# A nanobody against the hydrogenase maturation protein HypC

The target is hydrogenase expression/formation protein HypC from Sulfolobaceae.

Target sequence: MEYDPYDIAHVGKIIEIQGEEARVDFNGIIRNVKISLVNAKVGDYVLVHAGYAIKVLNAEEVEEDLKNKLKSLLSD

Starting nanobody, numbered sequentially along the chain: QVQLQESGGGLVQAGGSLRLSCAASGNIANIFVTGWYRQAPGKERELVASIILYRFTNYADSVKGRFTISRDNAKNTVYLQMNSLKPEDTAVYYCAAFTLIVSISRGLRSELHPYWGQGTQVTVSS

Backbone model:
Amino acid sequence: MEYDPYDIAHVGKIIEIQGEEARVDFNGIIRNVKISLVNAKVGDYVLVHAGYAIKVLNAEEVEEDLKNKLKSLLSD
Amino acid sequence: QVQLQESGGGLVQAGGSLRLSCAASGNIANIFVTGWYRQAPGKERELVASIILYRFTNYADSVKGRFTISRDNAKNTVYLQMNSLKPEDTAVYYCAAFTLIVSISRGLRSELHPYWGQGTQVTVSS
């Protein structure tokens, strides 16, 4: 695995918003994230990079994409 | 790196129940898919149950209504409750976790990277 930490965005779920900051859940690890660059609400999924949410994700589209990726990984 | 430890396998009579556990440790922040797969001798590994985005559950048709996947977020542990077991459920059961890697330099392209447990044997006698 070759991962440049500066190149990776992380997906998390917004669980609380105060002003332009949000608490974001990364699989049980909760961090403060700045949301000034996006129009997000509690319950949204977001891509996070360098402490900022940079994109709001549609959960159902993410679910379908993950299902398809799983099928590709596990097909013969 | 993600480490997965399965437990709860064993020998059980048909009609019985078992509960499998899978504890995740290491760099778990990016795990978005967890699940259980099984492999019987001479067969390919097949999906039994999965959880996507901590809420969307999927089951193989052969286990629907008998098996339930669940997650304890505080313990980073995924469970498979197996009820009404049948001899055809006999297999090695593998816990799987899939991390989502999203690359900024590659236009936010995403990939799943799999991690597997070592497997736990489930044997259902008639």

All structures and binding effects here are computed rather than measured, and they may be mistaken.

## CDR3 and CDR1 beside the target's strands

The first variant combines N30S, T99V and V102I in the binder, with no predicted change in binding. In CDR1, S30 gives up the hydrogen bond from N30 to target H10. In CDR3, position 99 has no lasting target contact either way, while I102, like valine, pairs its backbone with target A9 and rests against A9 and L47. The starting design remains the running best.

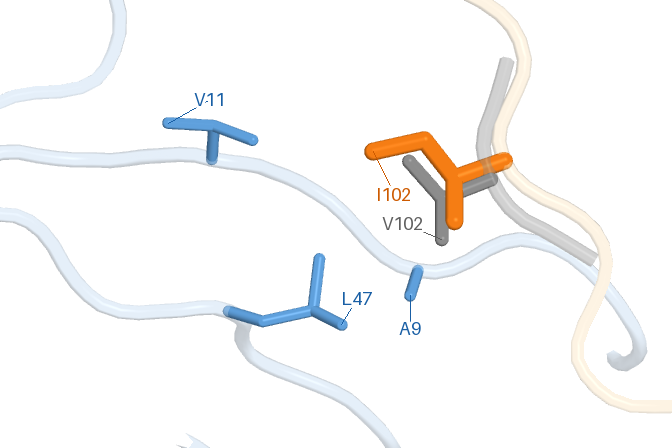
V102I beside target A9, V11 and L47, with the old side chain gray, the new one orange and target residues blue. In every panel, a dashed line is a polar contact in that particular model; the text counts only contacts that most of the models share.

V102I alone also ties in silico and is not kept. The contacts are unchanged, suggesting that either branched side chain can support the backbone pairing.

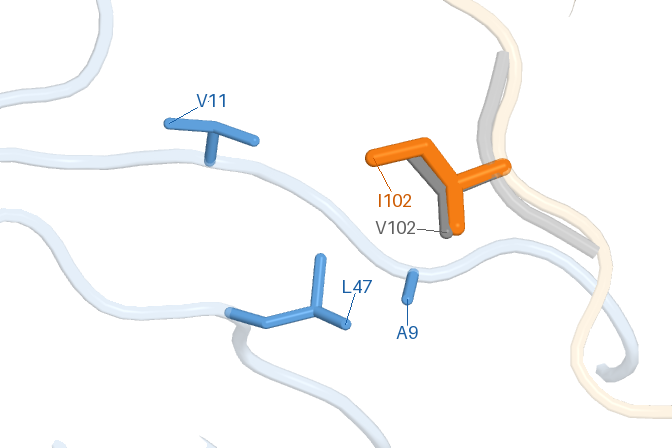
V102I with target A9, V11 and L47.

Together, A29M, L100I and L108V give a predicted loss. In CDR1, M29 reaches target F26 and I29, which alanine only grazed. In CDR3, I100 still meets target L66, but the shorter V108 nearly loses target L47. That loss, along with fewer contacts from binder L53, may outweigh what methionine adds.

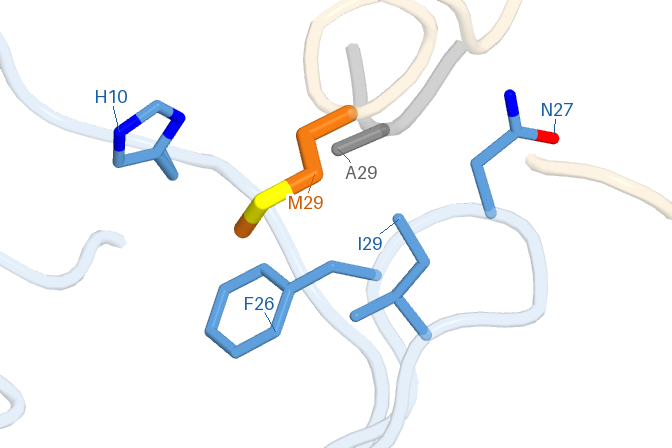
A29M near target H10, F26, N27 and I29.

The CDR1 mutation F32A brings a large predicted gain and becomes the running best. Phenylalanine lay against target V11, whereas alanine only brushes target L66. Elsewhere, binder F56 gains target A59 and binder H113 gains target Y3, although L53 and Y54 in CDR2 lose contacts. The contacts alone do not explain the gain; perhaps the ring crowded the interface.

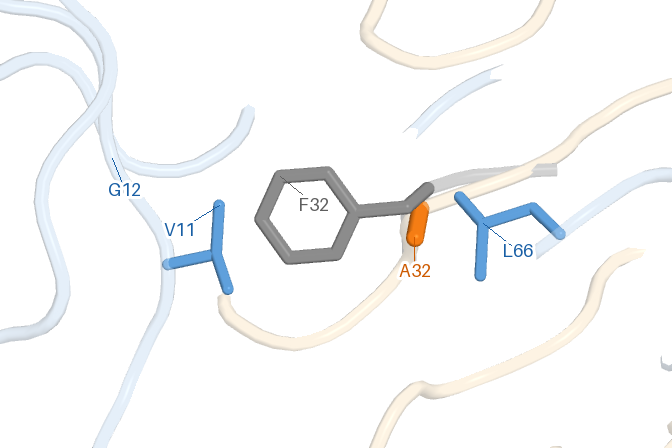
F32A with target V11, G12 and L66.

A variant carrying A32Y, F56Y and I101V is strongly disfavored by the calculation. Y32 returns a ring to target V11 and hydrogen-bonds to its backbone. In CDR2, Y56 keeps target E63 but loses A59, and in CDR3, V101 loses the contact isoleucine made with target Y3. The result fits crowding at position 32, though the other mutations could also be responsible.

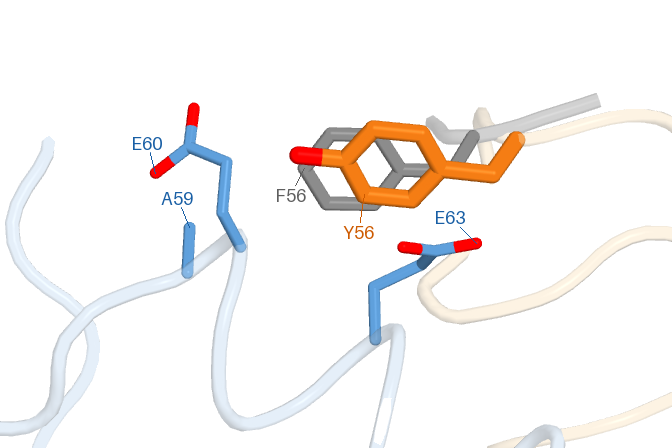
F56Y beside target A59, E60 and E63.

Repeated on the A32 background, V102I leaves predicted binding level and is set aside. Its extra methyl group again finds no partner beyond target A9 and L47.

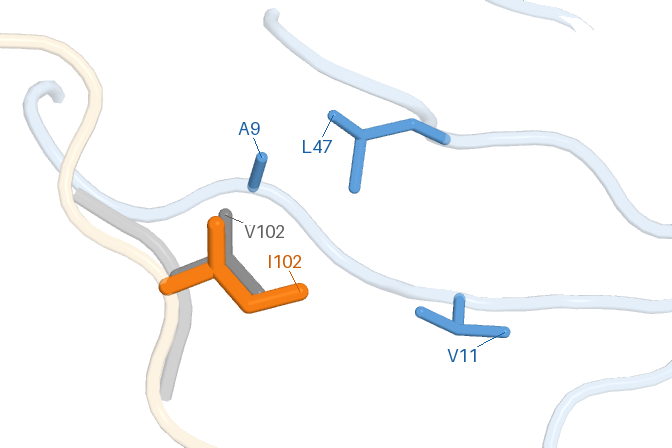
V102I against target A9, V11 and L47.

The combination N30S, I104V and S110I underperforms in silico. S30 again loosens the link to target H10. In CDR3, V104 keeps its backbone hydrogen bonds to target D7 but no longer reaches A9, and I110 replaces a hydrogen bond to target K69 with nonpolar contact. Binder V33 and L100 also lose target L66, so the cost may be spread over several sites.

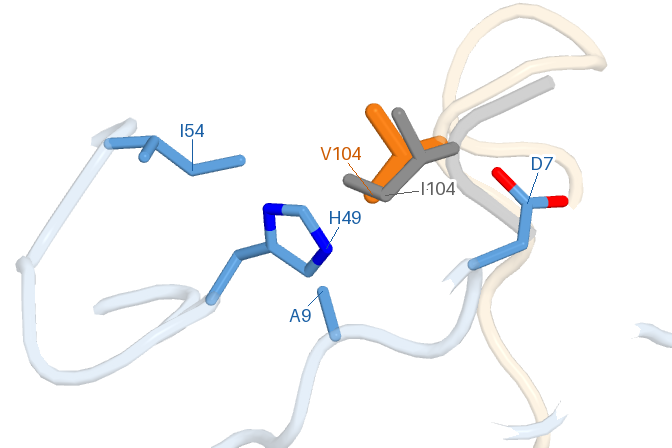
I104V among target D7, A9, H49 and I54.

## The helical face and the N-terminal segment

I52T in CDR2 makes no appreciable difference to the prediction and is not adopted. Isoleucine touched target E63, L66 and K67; threonine gives up K67 but offers its hydroxyl to E63 as a hydrogen bond. CDR1 gains backbone bonds to target N27 while binder L53 loses V62 and L66, so the changes may cancel.

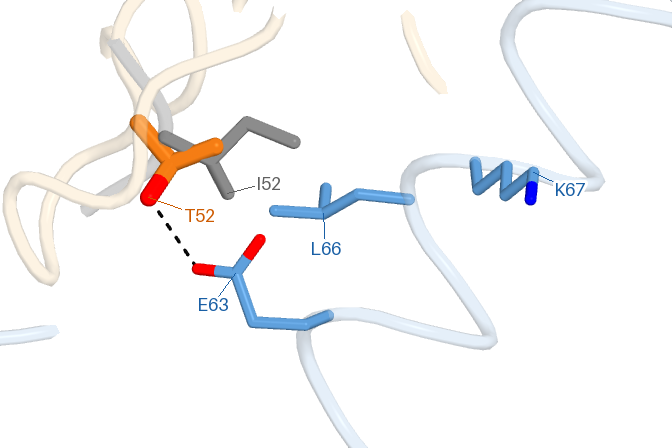
I52T facing target E63, L66 and K67.

The calculation is similarly indifferent to S103R in CDR3, and serine stays. Its hydrogen bond to target D7 becomes a salt bridge, and arginine also leans on target Y3, while binder I104 loses A9. Charged groups are costly to remove from water, which may offset the new pairing.

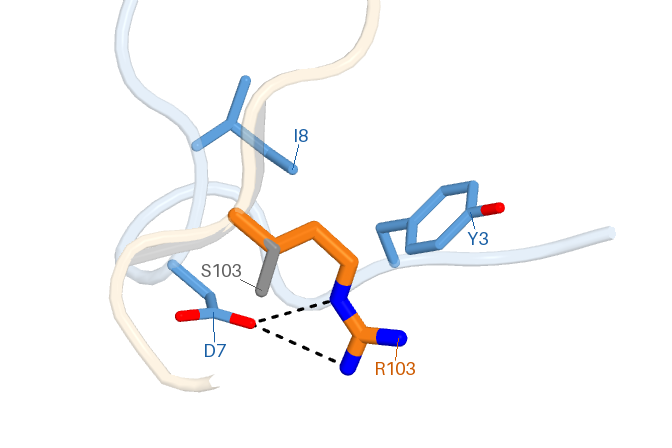
S103R near target Y3, D7 and I8.

N58Y, L100W and R106I yield a poorer predicted binder. In CDR2, Y58 trades a hydrogen bond with target K67 for one with E63. W100 extends beyond target L66 to V11, L57 and V62, and I106 loses arginine's faint contact with target Y3. The bond from binder S110 to target K69 disappears, so the bulkier residues may gain surface at the expense of fit.

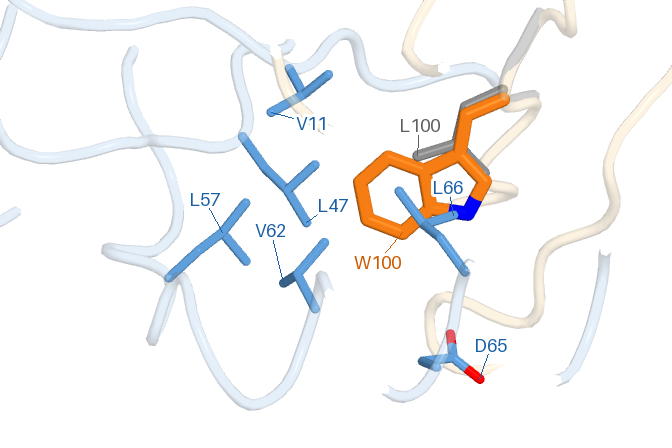
L100W amid target V11, L47, L57, V62, D65 and L66.

The set I28L, R106Y and E111I is predicted to weaken binding. In CDR1, L28 preserves the backbone bond to target N27. In CDR3, however, Y106 makes no lasting contact, I111 cannot reproduce glutamate's hydrogen bond to target Y3, and H113 loses Y3 too. A looser hold on that tyrosine is a plausible cause.

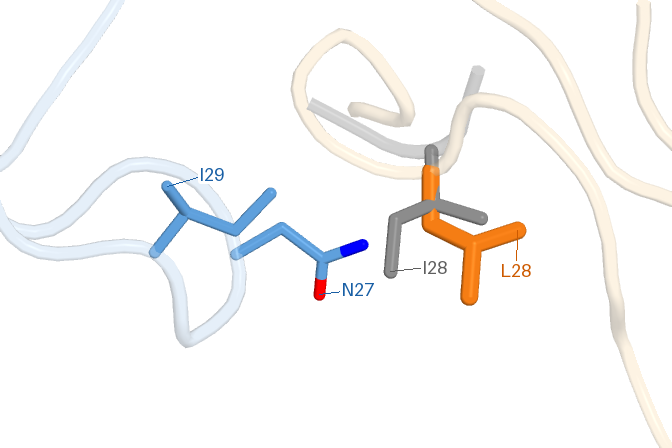
I28L next to target N27 and I29.

Combined, N30S, I52T and V102I outperform the running best in silico, and all three are carried forward. S30 only grazes target H10, T52 hydrogen-bonds to target E63, and I102 keeps its pairing with target A9 while easing off L47. Binder I31 gains a backbone bond to target N27, A32 settles against L66, and L53 moves from V62 and L66 to V11. Neither I52T nor V102I helped alone, so the benefit may come from a collective repacking.

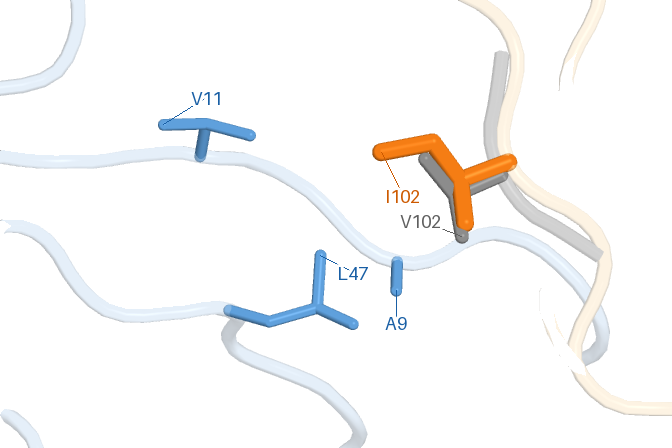
V102I alongside target A9, V11 and L47.

## Hydrophobic patches under CDR2 and CDR3

A large predicted loss follows I28P, Y54R and L112W. No reliable bound arrangement emerges, so the new contacts are unknown. Previously, I28 bonded through its backbone to target N27, Y54 covered target Y45, A59, V62 and E63, and L112 lay against target L66, K69 and L70. A constrained backbone, a charge on a largely nonpolar patch or an oversized ring could each be disruptive.

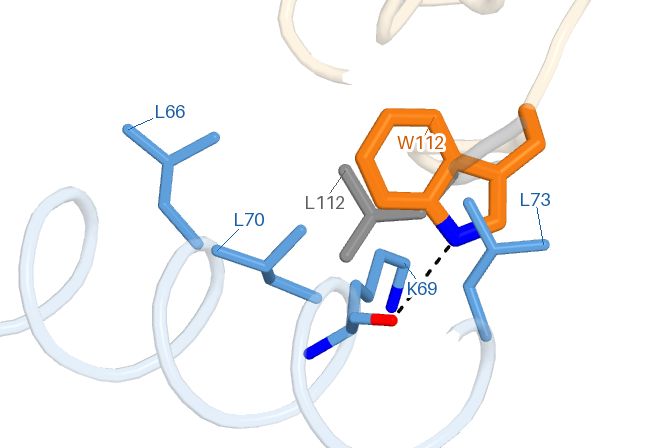
L112W with target L66, K69, L70 and L73.

L112P by itself is also heavily disfavored by the calculation, again without a dependable model of the complex. Proline lacks both leucine's reach toward the target helix and a backbone NH. This CDR3 position probably matters for packing, loop shape or both.

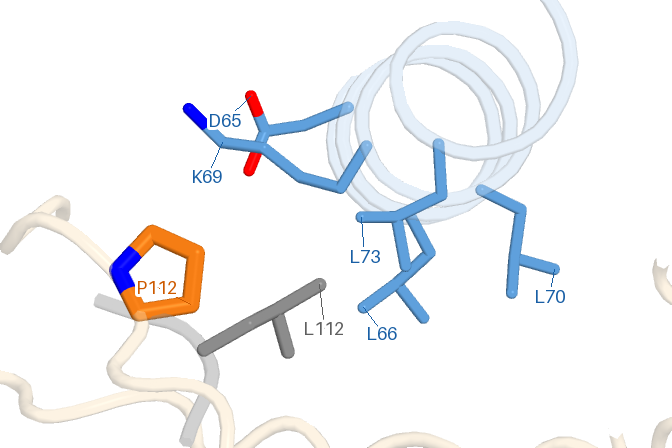
L112P beside target D65, L66, K69, L70 and L73.

With I31N, T52H and Y54V, the nanobody is a much poorer predicted binder. N31 exchanges a backbone bond to target N27 for hydrogen bonds with A9, H10 and V11. H52 loses target E63 and lies along L66, K67 and L70, while V54 keeps target Y45 and gains D25 but leaves A59, V62 and E63. The binder appears to have shifted, with new polar contacts failing to compensate.

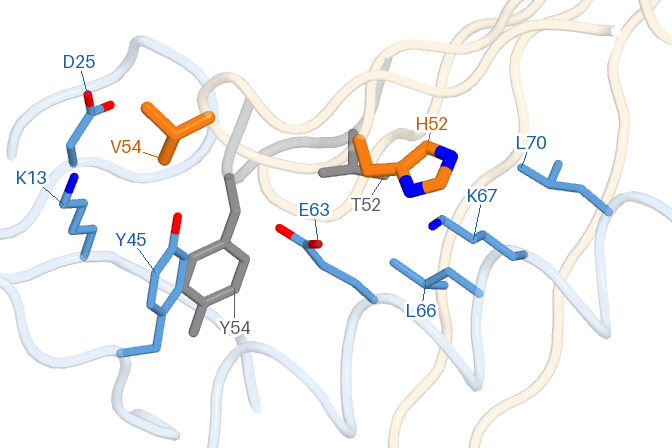
Y54V and T52H, with the old binder overlaid on the new pose, near target K13, D25, Y45, E63, L66, K67 and L70.

Y54M is predicted to strengthen binding and joins the running best. Methionine retains target Y45, A59 and V62 but releases E63, and binder L53 loses a backbone bond to Y45. With no contact added, the reason is uncertain, but a long, flexible, nonpolar chain may fit this patch better than a rigid ring.

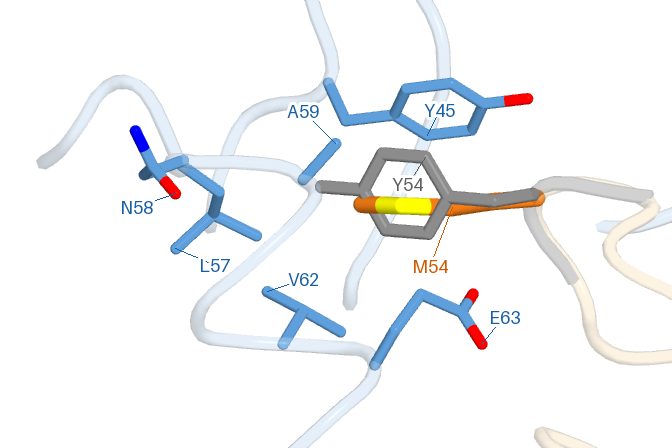
Y54M among target Y45, L57, N58, A59, V62 and E63.

## Backbone pairing and the edge of the helix

F56M, I102P and S105D together underperform by a wide margin in silico. M56 still meets target E63. P102, lacking an amide hydrogen, loses the backbone pairing with target A9 and moves to D7 and I8. D105 abandons serine's hydrogen bonds to target D7, whose negative charge it shares, and binder S103 loses D7 as well. Disruption of this CDR3 network is the likeliest explanation.

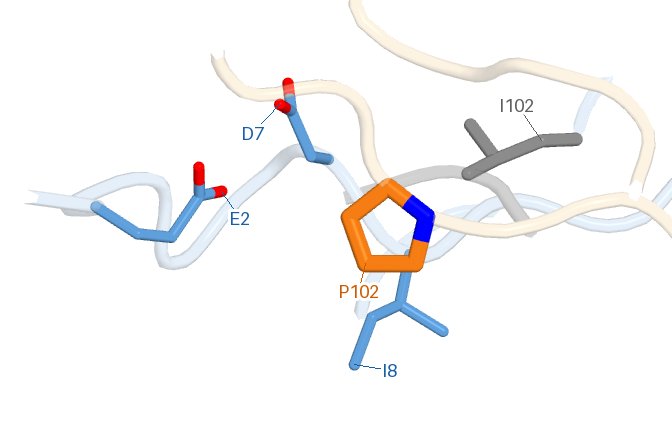
I102P, with the old binder superimposed on the new pose, near target E2, D7 and I8.

The CDR1 mutation V33F produces a predicted loss. Valine touches both target L66 and L70, whereas phenylalanine retains only L70. A compact side chain seems better able to sit between the two leucines.

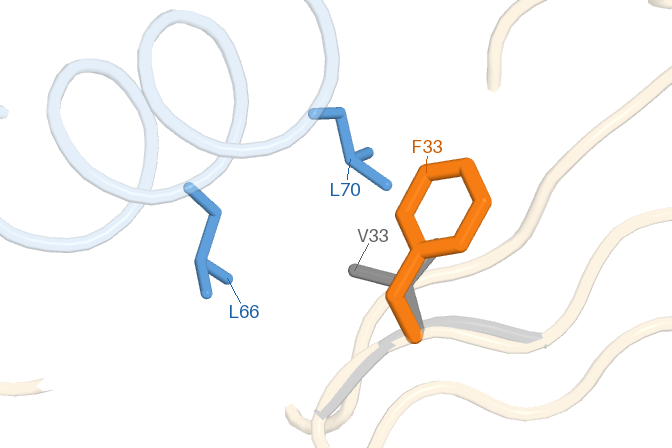
V33F facing target L66 and L70.

S110L is disfavored by the calculation. Leucine exchanges the hydrogen bond to target K69 for contact with the acidic D65, while binder A32 and V33 lose target L66 and S30 loses a bond to target H10. As with the variant containing S110I, a hydrophobic residue seems ill suited to this charged edge.

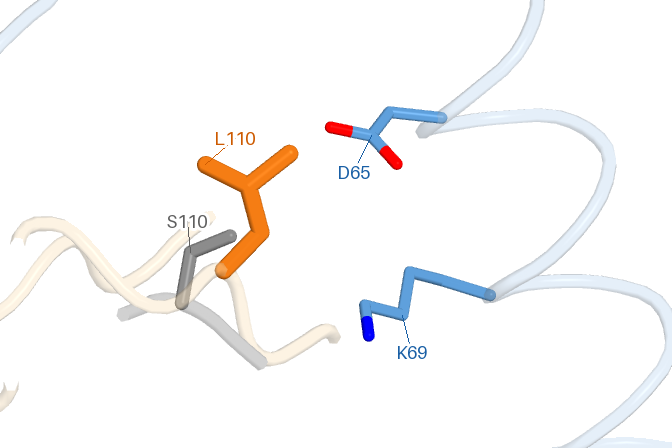
S110L between target D65 and K69.

## What the target asks of a binder

The best design overall carries N30S, F32A, I52T, Y54M and V102I. It is a far better predicted binder than the starting nanobody, and its interface is modelled with confidence.

Final sequence: QVQLQESGGGLVQAGGSLRLSCAASGNIASIAVTGWYRQAPGKERELVASITLMRFTNYADSVKGRFTISRDNAKNTVYLQMNSLKPEDTAVYYCAAFTLIISISRGLRSELHPYWGQGTQVTVSS

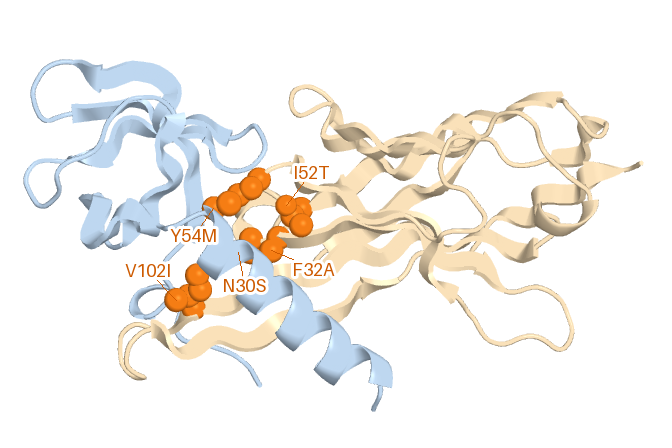
The final complex, with the target pale blue, the binder pale orange and side chains that differ from the start as orange spheres.

The predictions favor a CDR3 that pairs its backbone with target D7 and A9. Valine or isoleucine suits binder position 102, supported by I104 and by hydrogen bonds to D7 from residues 103 and 105. Binder I101 and H113 hold target Y3, and L108 covers target L47.

Along the target helix, the calculations favor nonpolar contact with L66, L70, L73 and L74, supplied by binder V33, Y37, F98, L100 and L112. They prefer small side chains at 32 and 33, methionine at 54 against target Y45, A59 and V62, and serine at 110 facing target K69. Threonine at 52, bonded to target E63, is favored only alongside other mutations. CDR1 backbone bonds to target N27 complete the modelled interface.

The predictions argue against aromatic bulk at 32 or 33, proline at 112 and hydrophobic residues at 110. Proline at 102 and an acid at 105 also look unfavorable, though they appear only together. Throughout, extra contacts are a poor guide to predicted gain, and mutations that do little alone can help in combination.